# Side-chain substitutions in a minibinder against a cryptic loci regulator 2 domain

The target was the cryptic loci regulator 2 N-terminal domain-containing protein of *Aureobasidium pullulans*.

Target sequence: MANPGVDRWSIQLPYRYPDFSLQVYDFDLSDPFYHSDGRDLANSDLIRVPDHVFLSHLTECYNLKAKVTIYSDHYTNFIGLPRGYGLYAKARPSGIGIDLIVVGHPTGRPYLTMESFCVHVHYIMLETLDECSCELCTVAKEL

Starting binder sequence: MSEREREHEARKRAALERIERLIAQAEGDKRLRILLYIAYLMVLASDESTDAEIQARIDELEERVRRQ

The two are predicted to dock like this:
């Protein structure tokens, strides 16, 4: 039985799309080649989520939810995170469930959704961060 | 689906149900509930190679729930 909060994150079962004959491409964004802008912002008040969970969420969101288009007949699989970024958990105001936030953006502000972070990851992967239209980059340019 | 995969899926379902019960028992401890939700996410993202690590984590959290 699906938990409503869990279902919204599409995290019920980890899997790849091996049964759909999609071309799977592995990306290790921790490779210096990708030139991440992450700041490795330590935060002792938040609880860090293990990186393999972060990778699973990022991969799923990038391919299924964020609506970033790179190759319509390919599946992008992340096997390494952009340097300086981490996934953290905090309690929801309701006391039921948790919210996941991504910390590391040079503005010092967190991404409140994986979908917003996926836009930034897209530009890291393409090495075009100066063109990034994600929520936090847009705010930074307006200042 | 192979027998190994079915056994792994059964262990995942059992682990998830166990964590849900622990979350309910940790009502007064916000940090412990967050750790339990993270364990839930770890189980969802797990494969066969991480089963022992995940079980050890759940056992540790269960002990904390008992002592709260």

All structures and binding outcomes described here were computed, and none was tested by experiment.

## 1. K12L + R33H

K12L + R33H was evaluated against the baseline, the best design so far, and its predicted effect on binding was neutral. Lys12, in the binder's first helix, had only grazed target Leu13 and Pro14, and leucine made no lasting contact. Arg33, in the second helix, had hydrogen-bonded to the backbone of target Gly95, which the shorter histidine scarcely reached. That bond therefore seemed dispensable, at least in this combination. The starting design remained the baseline.

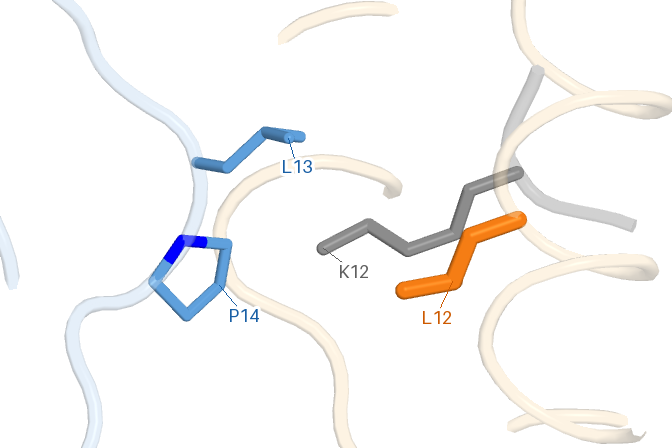
K12L beside target Leu13 and Pro14, with the old side chain in gray, the new one in orange and target residues in blue. Each close-up shows one of several predicted models, with close polar atoms joined by dashes; the text goes by what most predictions agree on, which may be fewer bonds.

## 2. R31K + Y37V

With R31K + Y37V, predicted target engagement fell sharply. Binder Arg31 had rested against target Ile47, while Tyr37 had covered target Gly97 and Ile98 and hydrogen-bonded to the Gly97 backbone. The mutant could not be placed reliably and was discarded. Valine lacks both the ring and the hydroxyl of tyrosine, making it the likelier cause, although the lysine may have contributed.

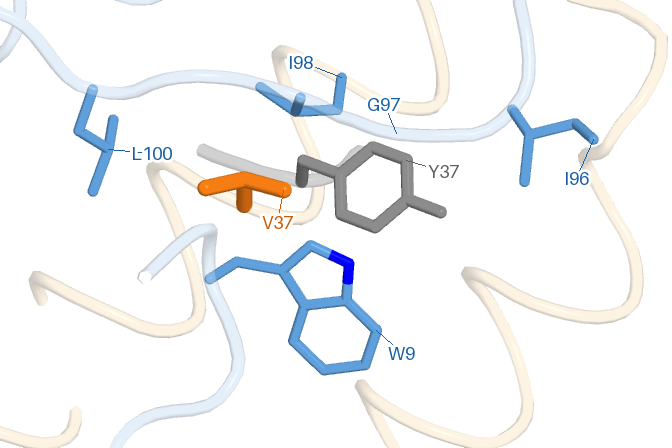
Y37V with target Trp9, Ile96, Gly97, Ile98 and Leu100.

## 3. K12H + I34L + A45E

When K12H + I34L + A45E was introduced, modelled binding weakened. Binder His12 made no stable contact. Leu34 kept the isoleucine's contacts with target Ile47, Ala91 and Ile98 and added Ala89 and Lys90. Glu45, like alanine, lay against target Val53, but also reached Ser56 and His57, hydrogen-bonding to the serine. Binder Tyr40 lost its contact with target Val6.

The added contacts thus did not yield a better design. Placing a charge against Val53 may have been costly, but no substitution was isolated, and none was kept.

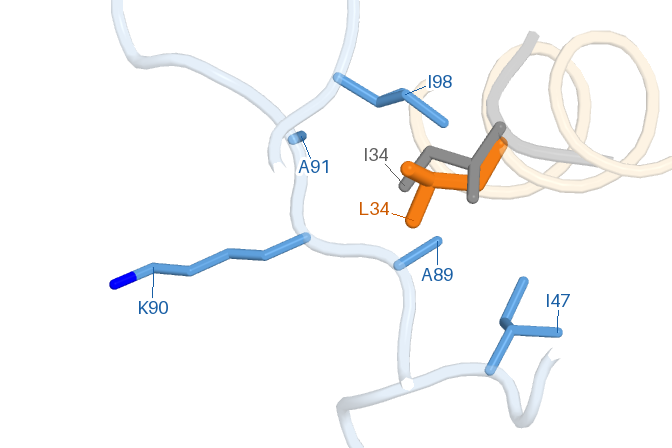
I34L with target Ile47, Ala89, Lys90, Ala91 and Ile98.

## 4. L41F + A45G

The sequence containing L41F + A45G was predicted to bind far more loosely and was dropped. Binder Leu41 had met Leu100 on a target strand, and Ala45 had met Val53 on a target helix, but the mutant had no dependable docking position. Phenylalanine may have been too bulky, while glycine removed a methyl group and tends to destabilize helices.

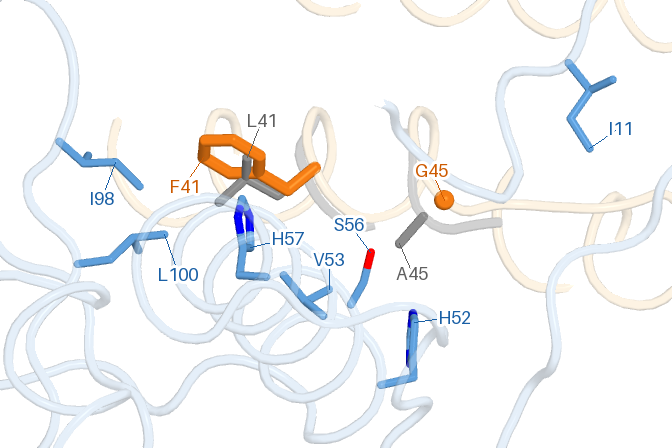
L41F + A45G with nearby target residues, including Val53, Ile98 and Leu100.

## 5. R31F + I38M + L41F

In mutant R31F + I38M + L41F, computed binding was greatly diminished. Binder Ile38 had nestled among target Ile47, Val49, Pro50 and Ala89, with Arg31 also against Ile47 and Leu41 against Leu100. No trustworthy complex emerged, and the baseline stood. All the new side chains were hydrophobic, so shape evidently mattered as well as nonpolar character. Phe41 was shared with the preceding mutant, which made it a suspect without proving it responsible.

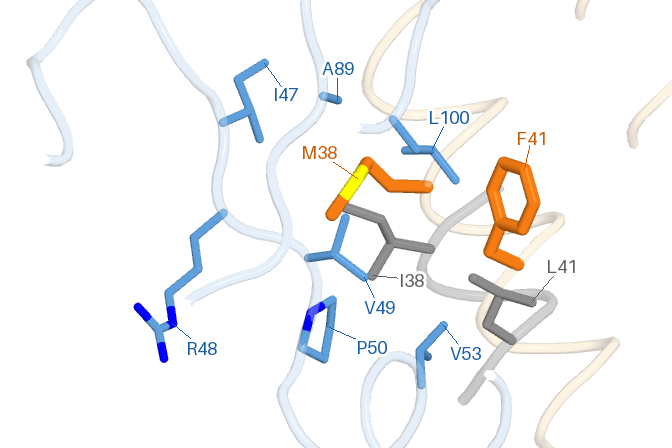
I38M + L41F with nearby target residues, including Ile47, Val49, Pro50, Ala89 and Leu100.

## 6. I19V

I19V was judged neutral for predicted binding and was not retained. Neither side chain at this position in the binder's first helix engaged the target. The binder nevertheless shifted, and its Tyr40 left target Val6, suggesting that this contact contributed little.

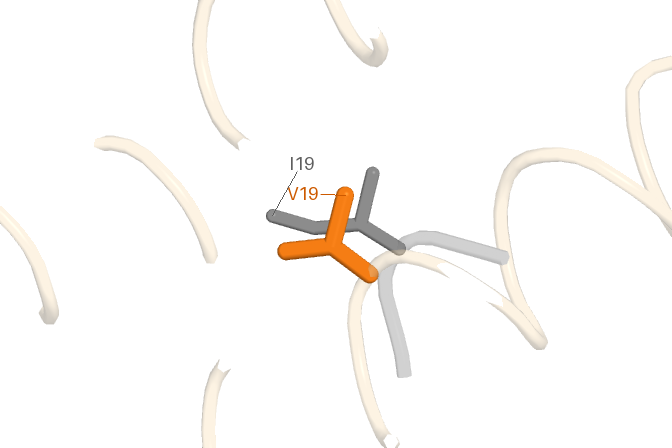
I19V, with no target residue close enough to be drawn.

## 7. Y40R

Y40R improved predicted target engagement and became the new baseline. The binder's tyrosine had leaned on target Val6, whereas arginine found no steady partner, and binder Ala45 also loosened from target Val53. The contacts did not explain the gain. One possibility is that a partly exposed position suited a charged, helix-favoring residue better than an aromatic ring.

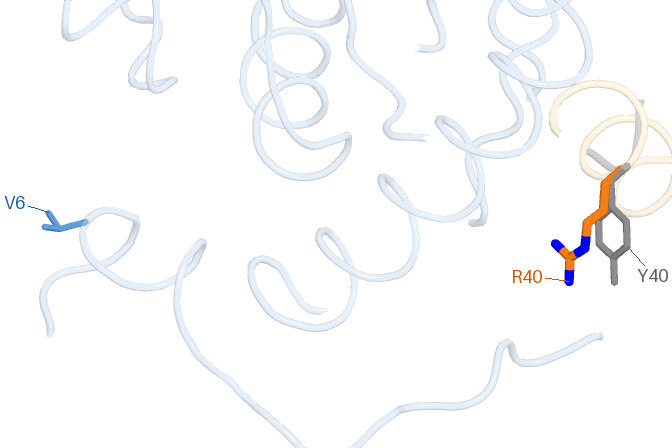
Y40R beside target Val6.

## 8. I34V + A45V

When I34V + A45V was added to the baseline, modelled binding improved. Binder Val34 preserved the contacts with target Ile47, Ala91 and Ile98 and, despite being smaller, also met Ala89. Ala45 had only brushed target His52, Val53 and Ser56, whereas Val45 settled against Val53 and Ser56.

Trimming one side chain while enlarging another may have seated the second helix more evenly. Their separate contributions were unknown, and both were carried forward.

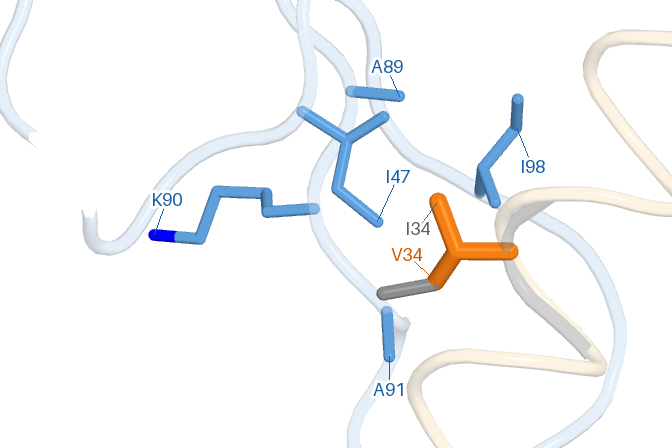
I34V with target Ile47, Ala89, Lys90, Ala91 and Ile98, the old binder being laid onto the new pose.

## 9. R33D + I38A + D47Q

The sequence containing R33D + I38A + D47Q was expected to bind much more weakly and was rejected. In the baseline, Arg33 hydrogen-bonded to the backbone of target Gly95, Ile38 filled the patch around target Val49 and Pro50, and the binder's loop residue Asp47 formed a salt bridge with target Arg8. The mutant's placement was too uncertain to assign contacts.

Aspartate cannot ordinarily donate a hydrogen bond to a backbone carbonyl, alanine would leave a hydrophobic gap, and glutamine lacks the charge for a salt bridge. These losses could have compounded one another.

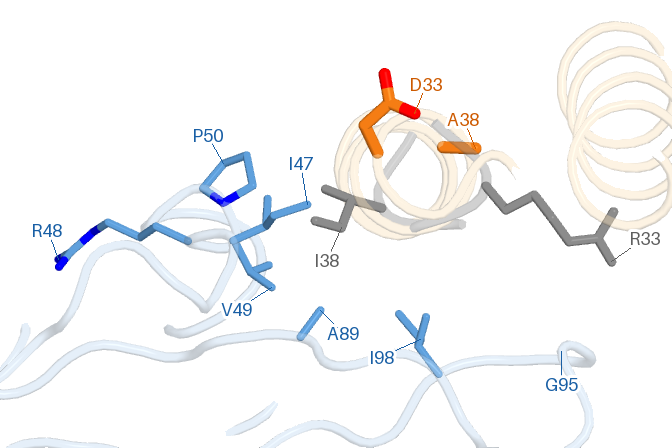
I38A + R33D laid onto the earlier design's pose, near target Ile47, Val49, Pro50, Ala89 and Gly95.

## 10. E7A + V43A + I54T

Mutant E7A + V43A + I54T showed enhanced binding in the prediction and became the baseline. The substitutions lay in the binder's first, second and third helices, respectively, and none of these positions held a target contact before or after. However, binder Thr50, in a loop, now rested against target His52. Smaller side chains may have let the helices and loop resettle, an indirect effect that could not be assigned to any one substitution.

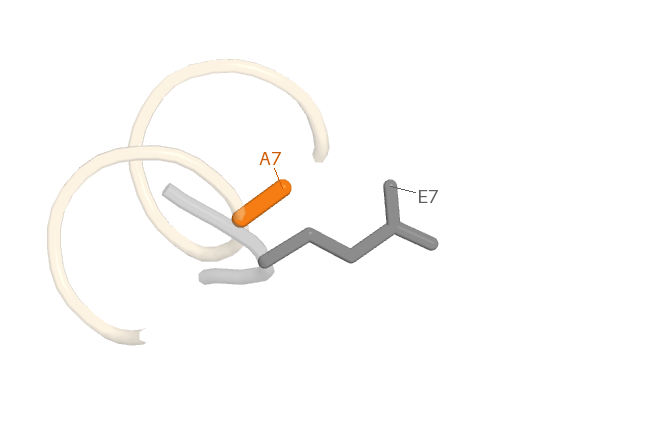
E7A, with no target residue within drawing range.

## 11. Y37R + L41Y + M42I

Y37R + L41Y + M42I was strongly unfavorable for predicted binding and was not adopted. Binder Tyr37 had lain across target Ile96, Gly97 and Ile98 with its hydrogen bond to Gly97. Leu41 had contacted target Leu100, and Met42 target Pro50 and Val53. No convincing bound arrangement was found for the mutant.

Arginine and tyrosine brought polar groups toward a largely nonpolar surface, and branched isoleucine lacked methionine's flexible reach. Any of these could have spoiled the fit.

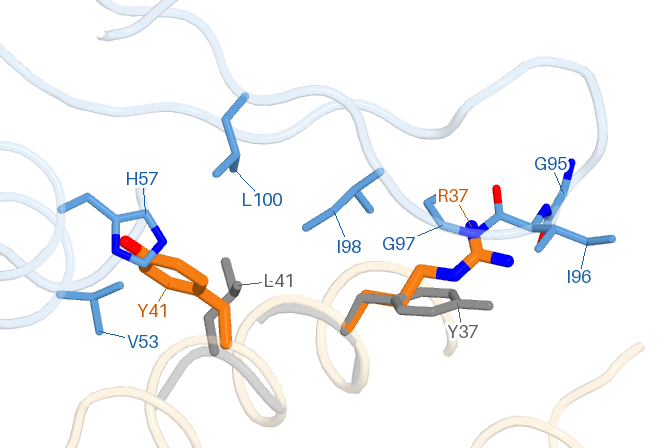
Y37R + L41Y laid onto the earlier design's pose, near target Val53, Ile96, Gly97, Ile98 and Leu100.

## 12. L16R + D47S

L16R + D47S greatly reduced computed target engagement, and the baseline was kept. Neither binder position made a steady target contact before or after, as Asp47 no longer held its salt bridge in this baseline. Binder Lys30 even gained a contact with target Ala91, so the contacts offered no explanation. If Leu16 helped hold the binder's helices together, a charged replacement could have disturbed the fold, although an effect of Ser47 was not excluded.

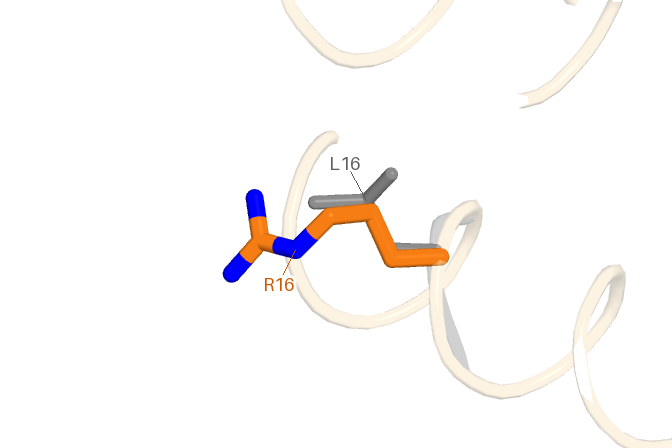
L16R, with no target residue near enough to appear.

## 13. V34Y + V45Q + E53Q

When V34Y + V45Q + E53Q was introduced, predicted binding was severely weakened. Binder Val34 had fitted among target Ile47, Ala91 and Ile98, Val45 had adjoined target Val53 and Ser56, and Glu53 had just skimmed target His52. The mutant could not be docked with any certainty and was set aside.

Tyrosine was plausibly too large for a site that accommodated valine. Glutamine, like the earlier glutamate, also put a long polar side chain at position 45, though neither was tested alone.

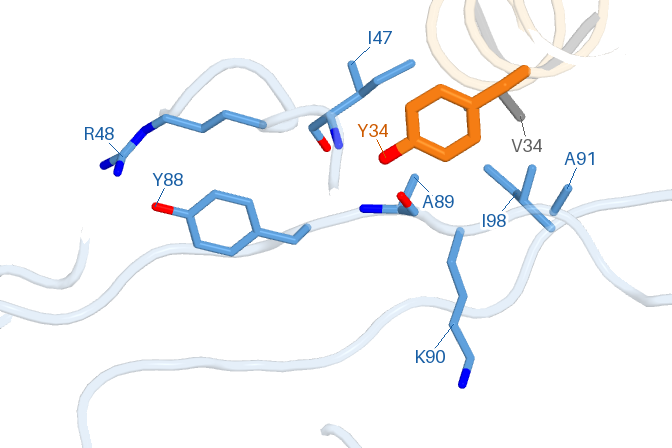
V34Y laid onto the earlier design's pose, near target Ile47, Tyr88, Ala89, Ala91 and Ile98.

## 14. R64Q

The sequence containing R64Q was predicted to bind about as tightly as the baseline, which stayed in place. Neither residue at this site in the binder's third helix contacted the target, and the positive charge appeared unnecessary.

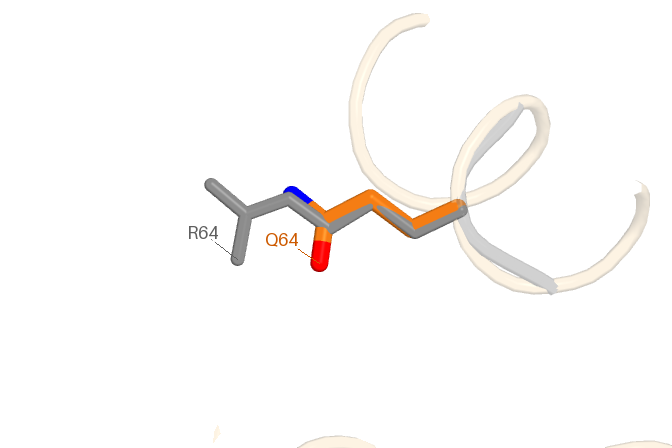
R64Q with the old binder laid onto the new pose and no target residue in range.

## 15. R57T

In mutant R57T, modelled binding was essentially preserved. This position in the binder's third helix had no stable target partner with either side chain, which probably explained its tolerance of a shorter, uncharged residue. The substitution was not carried forward.

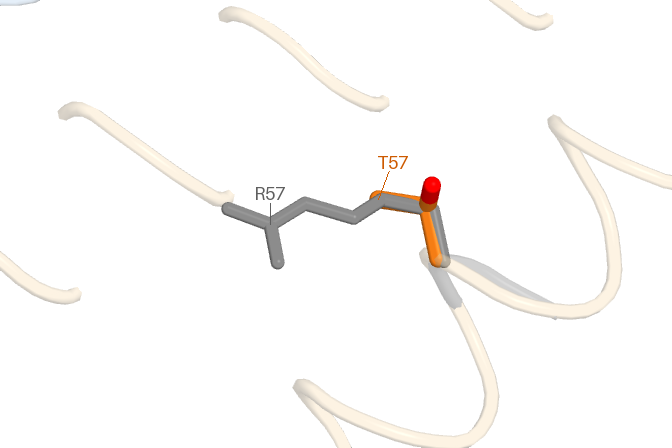
R57T with the old binder laid onto the new pose and no target residue close enough to be drawn.

## 16. I19V + E48P

I19V + E48P had a neutral predicted effect on binding and was not kept. Neither binder position engaged the target before or after. Valine was again tolerated at position 19, and proline, often disruptive within helices, was presumably accommodated because position 48 lay in a loop.

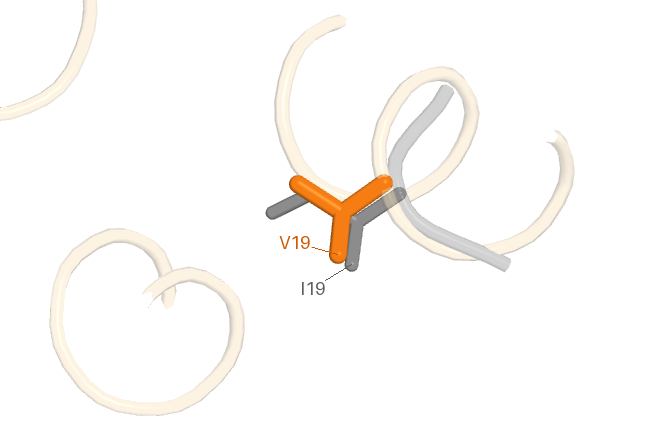
I19V, with no target residue near enough to be shown.

## 17. A24E + R66N

With A24E + R66N, computed target engagement was comparable to the baseline, which was retained. These positions, in the binder's first and third helices, formed no lasting target contacts in either design. Making the binder more negative at these sites had little apparent effect.

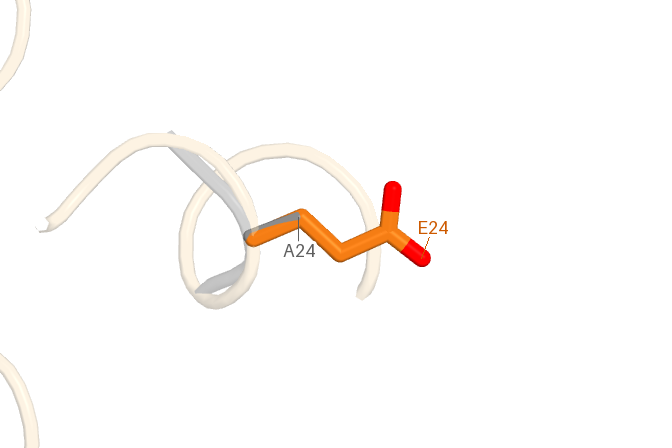
A24E, with no target residue within drawing distance.

## The resulting design and the target's preferences

The best design was mutant 10, which carried E7A + I34V + Y40R + V43A + A45V + I54T. It was predicted to bind far better than the starting design, and its interface was modelled with confidence.

Final binder sequence: MSERERAHEARKRAALERIERLIAQAEGDKRLRVLLYIARLMALVSDESTDAETQARIDELEERVRRQ

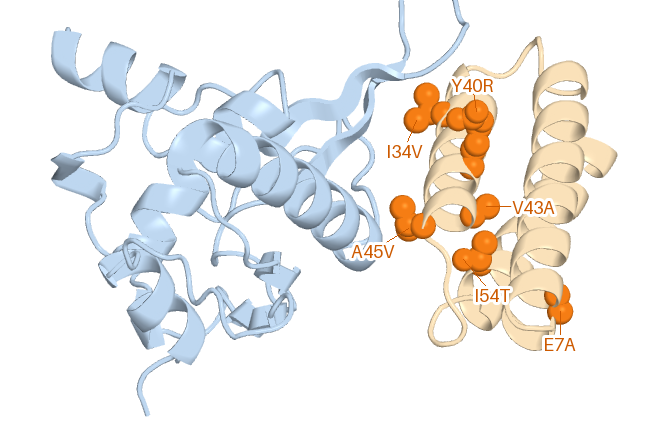
The final complex, with the target in pale blue, the binder in pale orange and side chains that differ from the start as orange spheres.

The predictions favored a closely fitted, mostly hydrophobic face on the binder's second helix. At its center, compact Val34 met target Ile47, Ala91 and Ile98, while branched Ile38 met Ile47, Val49, Pro50 and Ala89. Tyr37 supplied a ring against the target's Ile96–Ile98 stretch and a hydrogen bond to the Gly97 backbone. Leu41 offered an aliphatic partner to target Leu100, Met42 a flexible nonpolar chain to Pro50 and Val53, and Val45 a small hydrophobic group to Val53 and Ser56.

At the edges, binder Arg31 and Leu35 lay against target Ile47, Thr50 met His52, and Arg33 made an apparently dispensable hydrogen bond to Gly95. Position 40 fared better with arginine than with tyrosine, and several positions away from the interface tolerated change.

The predictions disfavored mutants that replaced Tyr37 or Ile38, put aromatic rings at 34 or 41, put glycine or long polar residues at 45, or introduced a charge at 16. Each of these changes came with others, so they remained cautions rather than proven causes. Overall, the modelled target rewarded side chains of the appropriate size and shape more than it rewarded extra contacts.